A tryptophan on one helix of the target, a HEPN domain-containing protein, offers a broad aromatic surface in a site otherwise rich in charged side chains. The binder facing it is a helical minibinder of 66 residues. Every structure and outcome described here comes from computation, and no affinity has been measured.

Target sequence: MKKETHLKAFEEHRTVIDWSIDRGIKDSQRILGLHTSRGIIELLSAYLHKINKIDSGVQINHRWFKSEKVYDRLPDFPNKKTIFSKMIDLENASEKLSYGSEKSEKEIKNAIKLFNQLEKTIKELMKNEK

Starting binder sequence: SRKEKILEDFKKEFKKYVPQLKLSLREIRRALENGDFEDAYETFQVFVNLVELLESDIEKTARELS

Modelled complex:
Amino acid sequence: MKKETHLKAFEEHRTVIDWSIDRGIKDSQRILGLHTSRGIIELLSAYLHKINKIDSGVQINHRWFKSEKVYDRLPDFPNKKTIFSKMIDLENASEKLSYGSEKSEKEIKNAIKLFNQLEKTIKELMKNEK
Amino acid sequence: SRKEKILEDFKKEFKKYVPQLKLSLREIRRALENGDFEDAYETFQVFVNLVELLESDIEKTARELS
């Protein structure tokens, strides 16, 4: 899958996230959980394609970030340790929003915060590439 | 009129649902084609949530028009 396809998919997820925030986050718990997690996967995949660190046979899945053992499966890239740690935190937050009872606004906002921090960091990395 | 404004606001919101429902269906299909039944079911739950929100918006609009 090409970088441009990943960027388009990222923007589709971000559009849903923005809609959910505008409508009110309490009614969109599952929507926000799914789209924050999957959105960041698309953005990271776009970045890794841009720097030629993944080939067309590699498909990164959000569930990879349920395990710290996946760290060595990912290629090396700037800020990898920090990005990886936040991606684990986001996958955990996403899972909580997907299962069980209604979660607090604070828990929902945590997933959004992690998404925004990751988006900013990865976009800064993409901007710095030749 | 008041009723025309209520209907126009609903039409605008309804149009925002359509791309989200289509995205969910596309992601369900992709997951099923890949044999990823966990992701397919999680996306299906999001699709159900969107339908529930739309149903709530329809009920609210109906009350405002009465």
């Amino acid at each position: 899958m090409k970088k441009e396809t990943h960027l388009k998919a990222f923007e589709e997820h971000r559009t849903v996230i923005d809609w959910s925030i505008d409508r009110g986050i309490k009614d969109s718990q599952r929507i926000l959980g799914l789209h924050t997690s999957r959105g960041i996967i698309e953005l990271l995949s776009a970045y890794l394609h841009k720097i030629n660190k993944i080939d067309s046979g590699v498909q990164i899945n959000h569930r990879w970030f349920k395990s710290e053992k996946v760290y060595d499966r990912l290629p090396d890239f700037p800020n990898k340790k920090t990005i990886f740690s936040k991606m684990i935190d986001l996958e955990n937050a996403s899972e909580k929003l997907s299962y069980g009872s209604e979660k607090s606004e604070k828990e929902i906002k945590n997933a959004i915060k992690l998404f925004n921090q990751l988006e900013k960091t990865i976009k800064e990395l993409m901007k710095n590439e030749k | 009129s008041r009723k025309e404004k209520i209907l126009e606001d609903f039409k605008k919101e309804f149009k925002k649902y359509v791309p989200q429902l289509k995205l969910s269906l596309r992601e369900i299909r992709r997951a099923l084609e890949n044999g990823d039944f966990e992701d397919a079911y999680e996306t299906f739950q999001v699709f159900v949530n969107l339908v529930e929100l739309l149903e709530s918006d329809i009920e609210k609009t109906a009350r405002e028009l009465s």

The binder's first helix runs past the target's Trp19 and Glu12, while its second covers the target's Ile31 and Leu34 and reaches Arg38. Each candidate carries replacements in the binder and is compared with the current lead, initially the starting design.

Computed for Y17N/D39N/D57S: much weaker binding to the target. Binder position 17, in the first helix, loses its packing on the target's Trp19. In the second helix, Asn39 keeps hydrogen bonds but gives up salt bridges to the target's Arg38 and Arg63, and Ser57 loses the one to Arg23. Removing acids opposite arginines is a plausible cost, though the replacements cannot be judged separately.

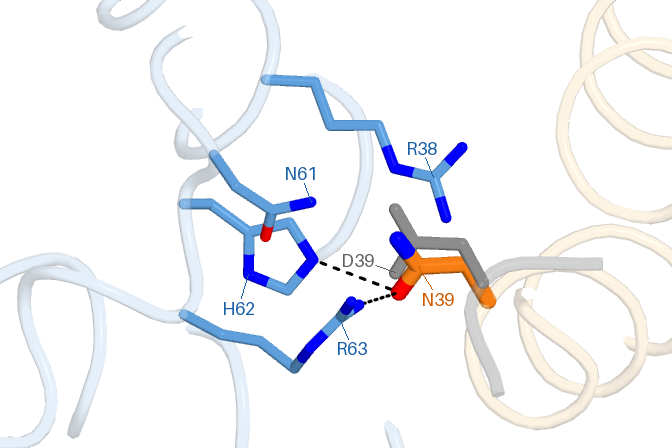
D39N beside the target's Arg38, His62 and Arg63, with the old side chain in gray, the new one in orange and target residues in blue. Dashes in these pictures mark polar contacts in a single prediction; the text follows the consensus of the predictions, so the two can differ.

Variant Q20W/E27Q/E38W is predicted to be strongly affinity-lowering. The new tryptophans both find surfaces, position 20 on the target's Thr15, Val16 and Trp19 and position 38 on its Tyr99. However, the first helix loses its salt bridge from Glu27 to the target's Arg38, and the second loses that from Glu38 to Lys66. The added bulk apparently does not compensate.

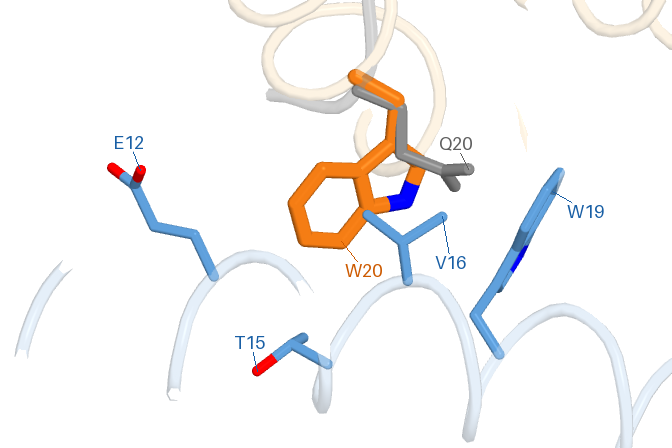
Q20W with the target's Thr15, Val16 and Trp19.

The grip of the L23I/E38I/L53T variant on the target is predicted to loosen sharply. No reliable bound arrangement emerges, so its contacts cannot be read. In the lead, binder Leu23 rests on the target's Glu12 and His35, and Leu53 on Trp19, Arg23 and Asp27. All the incoming residues branch close to the backbone, which may suit these helical positions poorly.

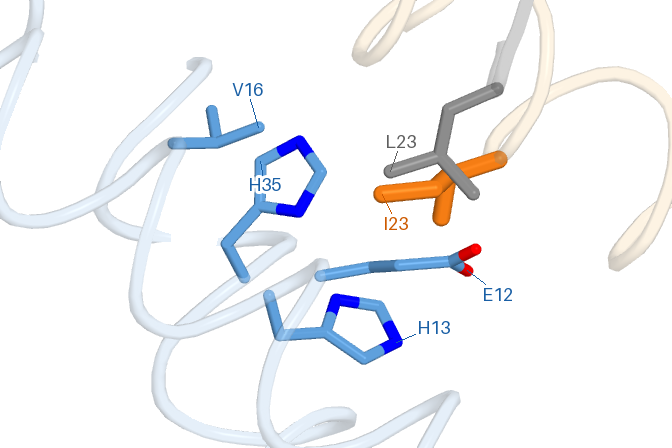
L23I with the target's Glu12, Val16 and His35.

It would seem from the model that R30K/Q45A/D57N leaves affinity far lower. Lys30, in the binder's first helix, preserves the salt bridge to the target's Glu42. In the second helix, Ala45 hardly reaches the target's Arg30 and Asn57 lets go of Arg23. The hydrogen bond from binder Tyr17 to that same Arg23 also disappears.

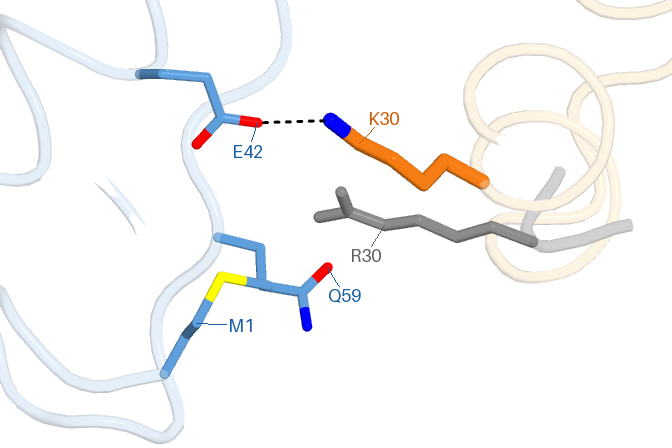
R30K with the target's Met1, Glu42 and Gln59.

The binder with K16L/D36Y/Q45W is a much weaker predicted hit than the current lead. Leu16 and Trp45 merely retain their predecessors' packing on the target's Trp19 and Arg30. Tyr36, in the loop between the binder's helices, surrenders a salt bridge to the target's Arg63 and finds no lasting partner, which may explain part of the drop.

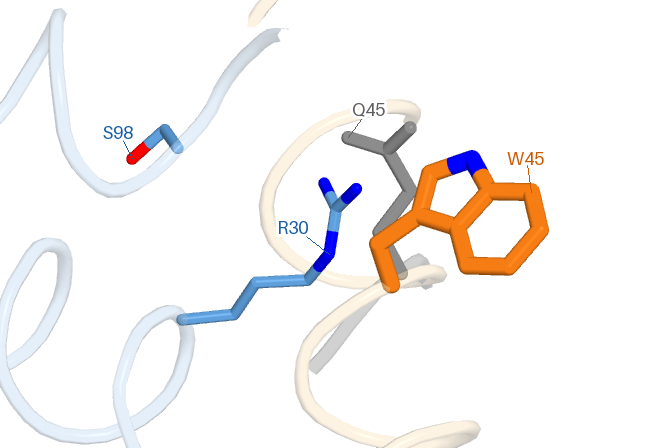
Q45W with the target's Arg30 and Ser98.

Computed for D39E: essentially unaltered binding. The longer acid in the binder's second helix still pairs with the target's Arg38 and Arg63 and hydrogen-bonds to His62. A backbone hydrogen bond to Arg38 goes, as does the bridge from binder Glu38 to the target's Lys66, so these seem dispensable here.

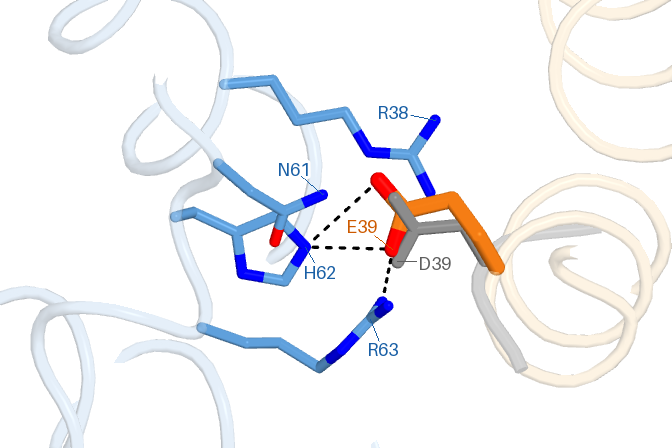
D39E with the target's Arg38, His62 and Arg63.

Variant E13D/L50F/D57R is modelled as strongly affinity-lowering. The shorter Asp13, in the binder's first helix, loses a marginal touch on the target's Trp19. In the second helix, Phe50 keeps the target's Ile31 but trades Trp19 for Val16. Arg57 puts a positive charge where an acid paired with the target's Arg23, and makes no stable contact.

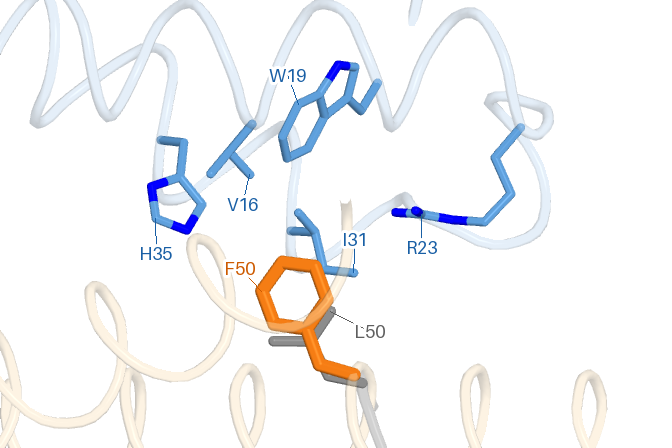
L50F with the target's Val16, Trp19 and Ile31.

The predicted grip of the R26H/D39E/L53Y variant loosens greatly. His26, in the binder's first helix, cannot maintain the arginine's salt bridge to the target's Glu12. Tyr53 leaves the target's Trp19 for Ile31 and hydrogen-bonds to the backbone of Asp27 and Ser28. Since D39E alone is tolerated, suspicion falls on the other replacements.

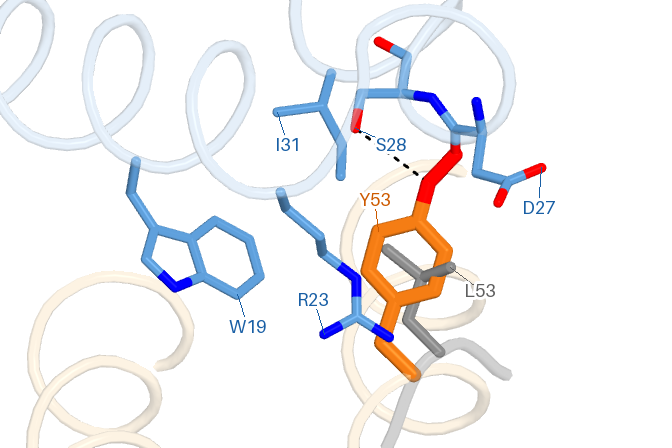
L53Y with the target's Arg23, Asp27, Ser28 and Ile31.

The calculation suggests that Y17W/D39N/L53I leaves affinity far lower. The candidate has no dependable docked structure, so contacts offer no explanation. It alters residues from both binder helices that lie on the target's Trp19, while also neutralizing the acid facing Arg38 and Arg63.

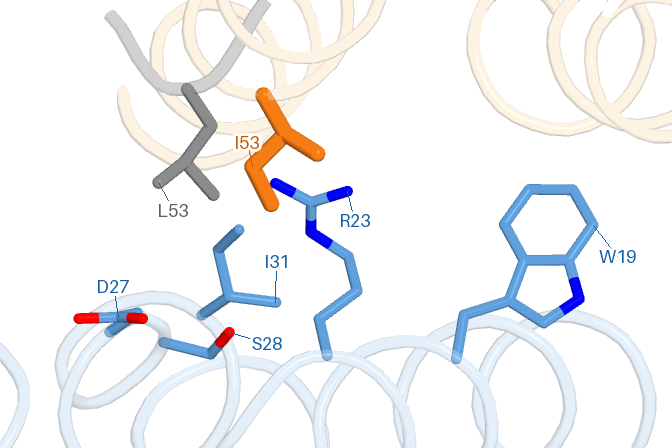
L53I with the target's Trp19, Arg23 and Asp27.

The binder with D36W/E42F/N49H is expected to be a much weaker hit than the current lead. Trp36 in the loop exchanges a salt bridge to the target's Arg63 for packing on Gln59 and Asn61. In the second helix, Phe42 rests on the target's Tyr99 instead of hydrogen-bonding to it, and His49 stays on Ile31. Binder Asp39 also loses its bridge to the target's Arg38, suggesting that aromatics serve this basic patch less well than acids.

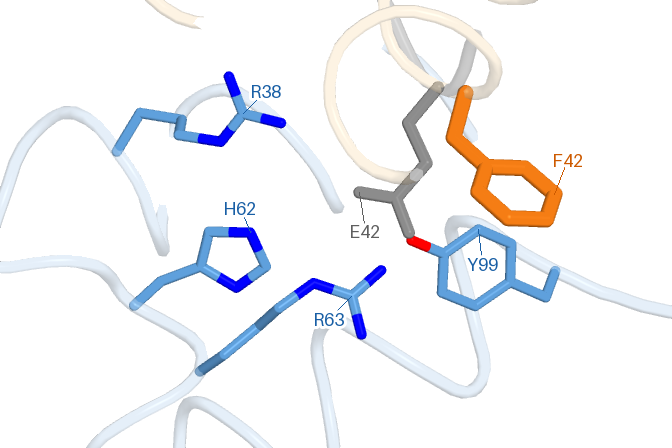
E42F with the target's Arg38, Arg63 and Tyr99.

Computed for Y17L/V46I/L53I: much weaker binding. Ile46, in the binder's second helix, covers the target's Arg30, Ile31 and Leu34 just as valine does. Leu17 and Ile53 both stay on the target's Trp19, but the former loses a hydrogen bond to Arg23 and the latter no longer lies against Arg23 or Asp27. Covering the tryptophan is apparently not enough.

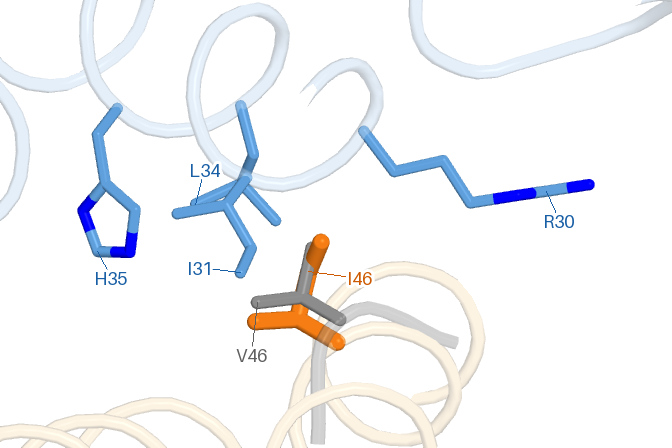
V46I with the target's Arg30, Ile31 and Leu34.

Variant L23D is predicted to be strongly affinity-lowering. This single replacement in the binder's first helix leaves the model without a trustworthy complex. A short acid probably forfeits the leucine's packing on the target's Glu12 and His35 while being repelled by Glu12.

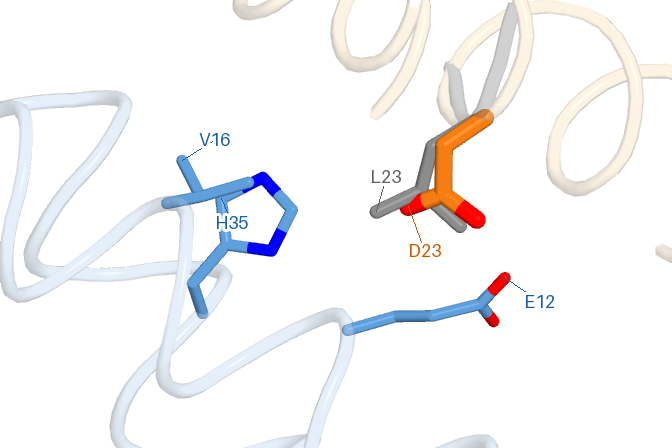
L23D, laid onto the earlier design's pose, with the target's Glu12, Val16 and His35.

The grip of the L23F variant is predicted to tighten. Binder Phe23 keeps the target's Glu12 and His35 and adds His13, so a flat nonpolar ring seems to fill this histidine-lined spot better than leucine. Elsewhere, binder Glu42 gains a salt bridge to the target's Arg38, while binder Gln45 slips off the target's Arg30. This candidate becomes the current lead.

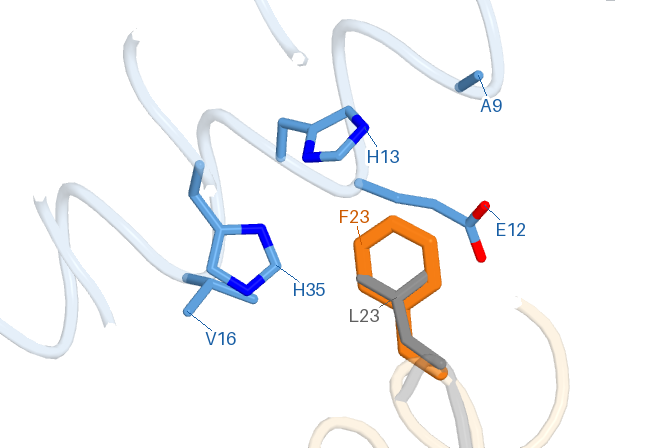
L23F with the target's Glu12, His13 and His35.

It would seem from the model that K15R/Q20M/L53N leaves affinity higher. In the binder's first helix, Arg15 makes no lasting contact, and Met20 presents a less polar chain to the target's Val16 and Trp19. Asn53 gives up Trp19 but stays against the target's Arg23 and hydrogen-bonds to the backbone of Asp27. Binder Gln45 returns to the target's Arg30, now with a hydrogen bond. No replacement can be credited alone, and all are carried into the current lead.

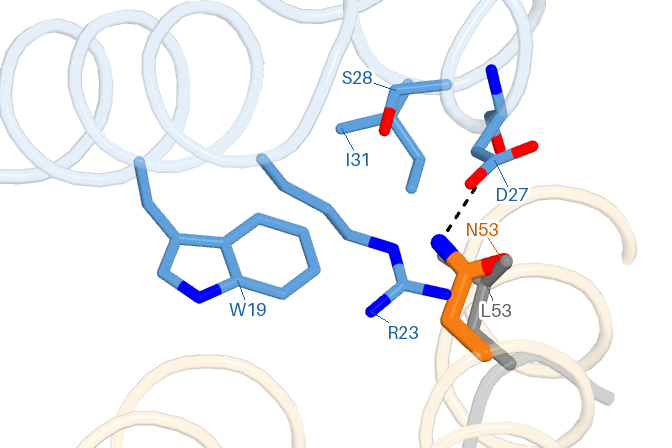
L53N with the target's Trp19, Arg23 and Asp27.

The binder with Y17F/M20L/D57N is a much weaker predicted hit than the current lead. Phe17 and Leu20 still pack on the target's Trp19, but Phe17 lacks the hydroxyl that bonded to Arg23, and Asn57 reduces a salt bridge with that arginine to a hydrogen bond. Binder Asn53 also loses its backbone partner. A poorer hold around the target's Arg23 is a likely contributor.

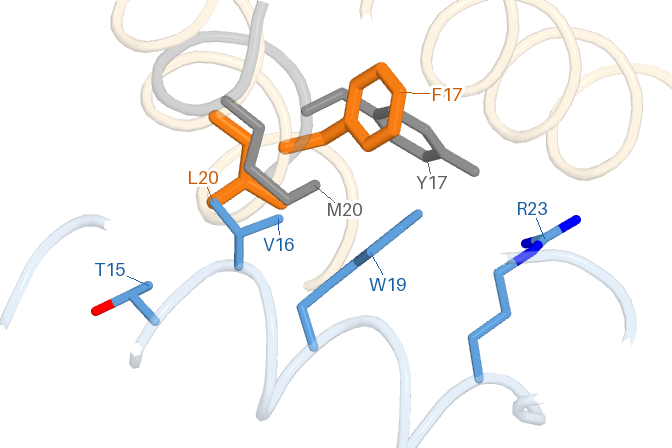
M20L and Y17F with the target's Val16, Trp19 and Arg23.

Computed for E38R/N49D/L54F: about the same binding. All lie in the binder's second helix. Arg38 pairs with the target's Glu95 but sits near the like charges of Arg63 and Lys66. Asp49 trades a hydrogen bond to the target's Asp27 backbone for a salt bridge to Arg30, and Phe54 stays out of contact. Gains and losses may cancel, and the lead is unchanged.

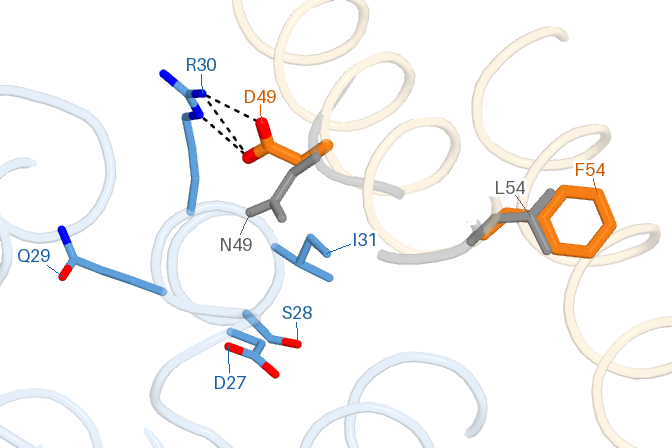
N49D and L54F with the target's Asp27, Arg30 and Ile31.

Variant A31N/E38R/T43V is modelled as affinity-preserving. Asn31, in the binder's first helix, gains a hydrogen bond to the target's Arg38, while Val43, in the second, loses one but remains on Leu34. The binder's new Arg38 engages the target's Glu95 and Tyr99, and binder Gln45 leaves the target's Arg30. With no net gain, these replacements are not kept.

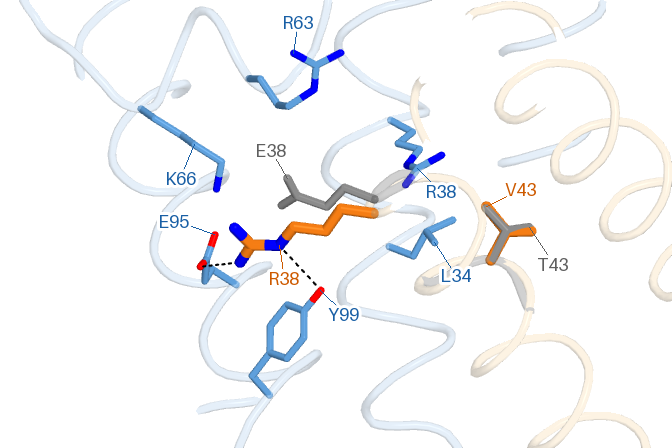
E38R and T43V with the target's Leu34, Arg38, Glu95 and Tyr99.

The predicted grip of the E13T/M20N/D39E variant loosens greatly. Binder Thr13 loses the hydrogen bond that glutamate makes to the target's Trp19 in the current lead, and the shorter, polar Asn20 no longer reaches Val16. Binder Glu39 keeps its salt bridges but stops packing on the target's Arg38. Its earlier tolerance points toward the first-helix replacements, although the background now differs.

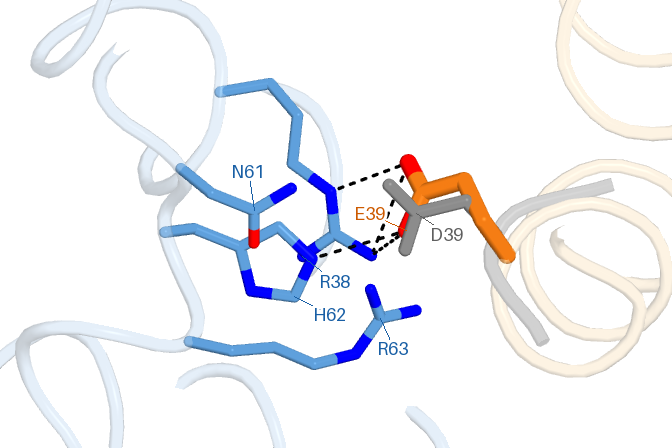
D39E with the target's Arg38, Asn61, His62 and Arg63.

The calculation suggests that F23R leaves affinity far lower. Binder Arg23 forms a salt bridge with the target's Glu12 and a hydrogen bond with His13, but abandons the ring's packing on His13, Val16 and His35. Nonpolar coverage appears to be worth more here than charge pairing.

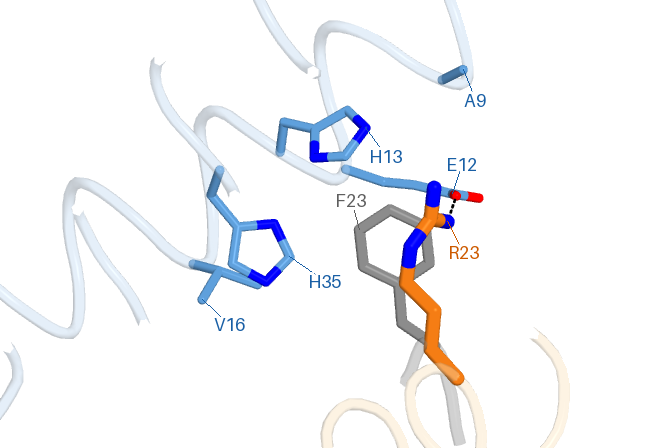
F23R with the target's Glu12, His13, Val16 and His35.

The best design overall is therefore K15R/Q20M/L23F/L53N, predicted to bind far better than the starting design, with a confidently modelled interface.

Final binder sequence: SRKEKILEDFKKEFRKYVPMLKFSLREIRRALENGDFEDAYETFQVFVNLVENLESDIEKTARELS

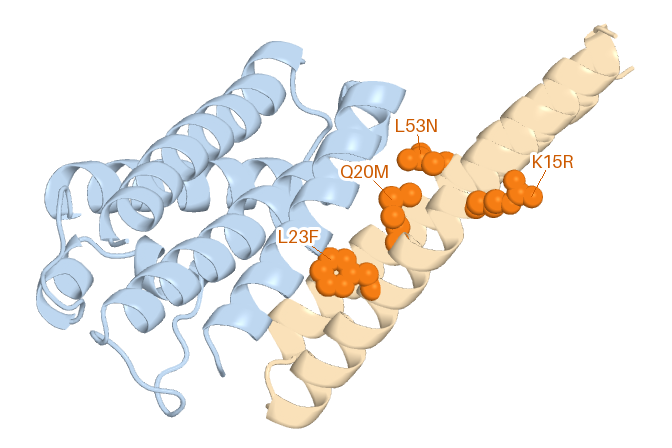
The whole final complex, with the target in pale blue, the binder in pale orange and side chains that differ from the start as orange spheres.

The predictions favor, most clearly, a nonpolar aromatic ring at binder position 23, against the target's Glu12, His13, Val16 and His35. Both aspartate and arginine fare badly there. Other preferences rest largely on combined replacements and are less certain. Binder Tyr17, Met20 and Leu50 cover the target's Trp19, and Val46 sits on its Ile31 and Leu34. The target's Arg23 appears best served by the binder's Tyr17 hydroxyl and an acid at 57, with a small amide at 53 reaching the nearby backbone.

Around this core, the predictions favor complementary charges: binder acids at 27, 36, 39 and 42 for the target's Arg38 and Arg63, and binder arginines at 26 and 30 for its Glu12 and Glu42. Position 39 accepts either acid in the starting design, and position 38 can tolerate a charge reversal. What they disfavor is exchanging the charged pairs in this core's rim for neutral or bulky residues, or giving up the packing at position 23 to gain a salt bridge.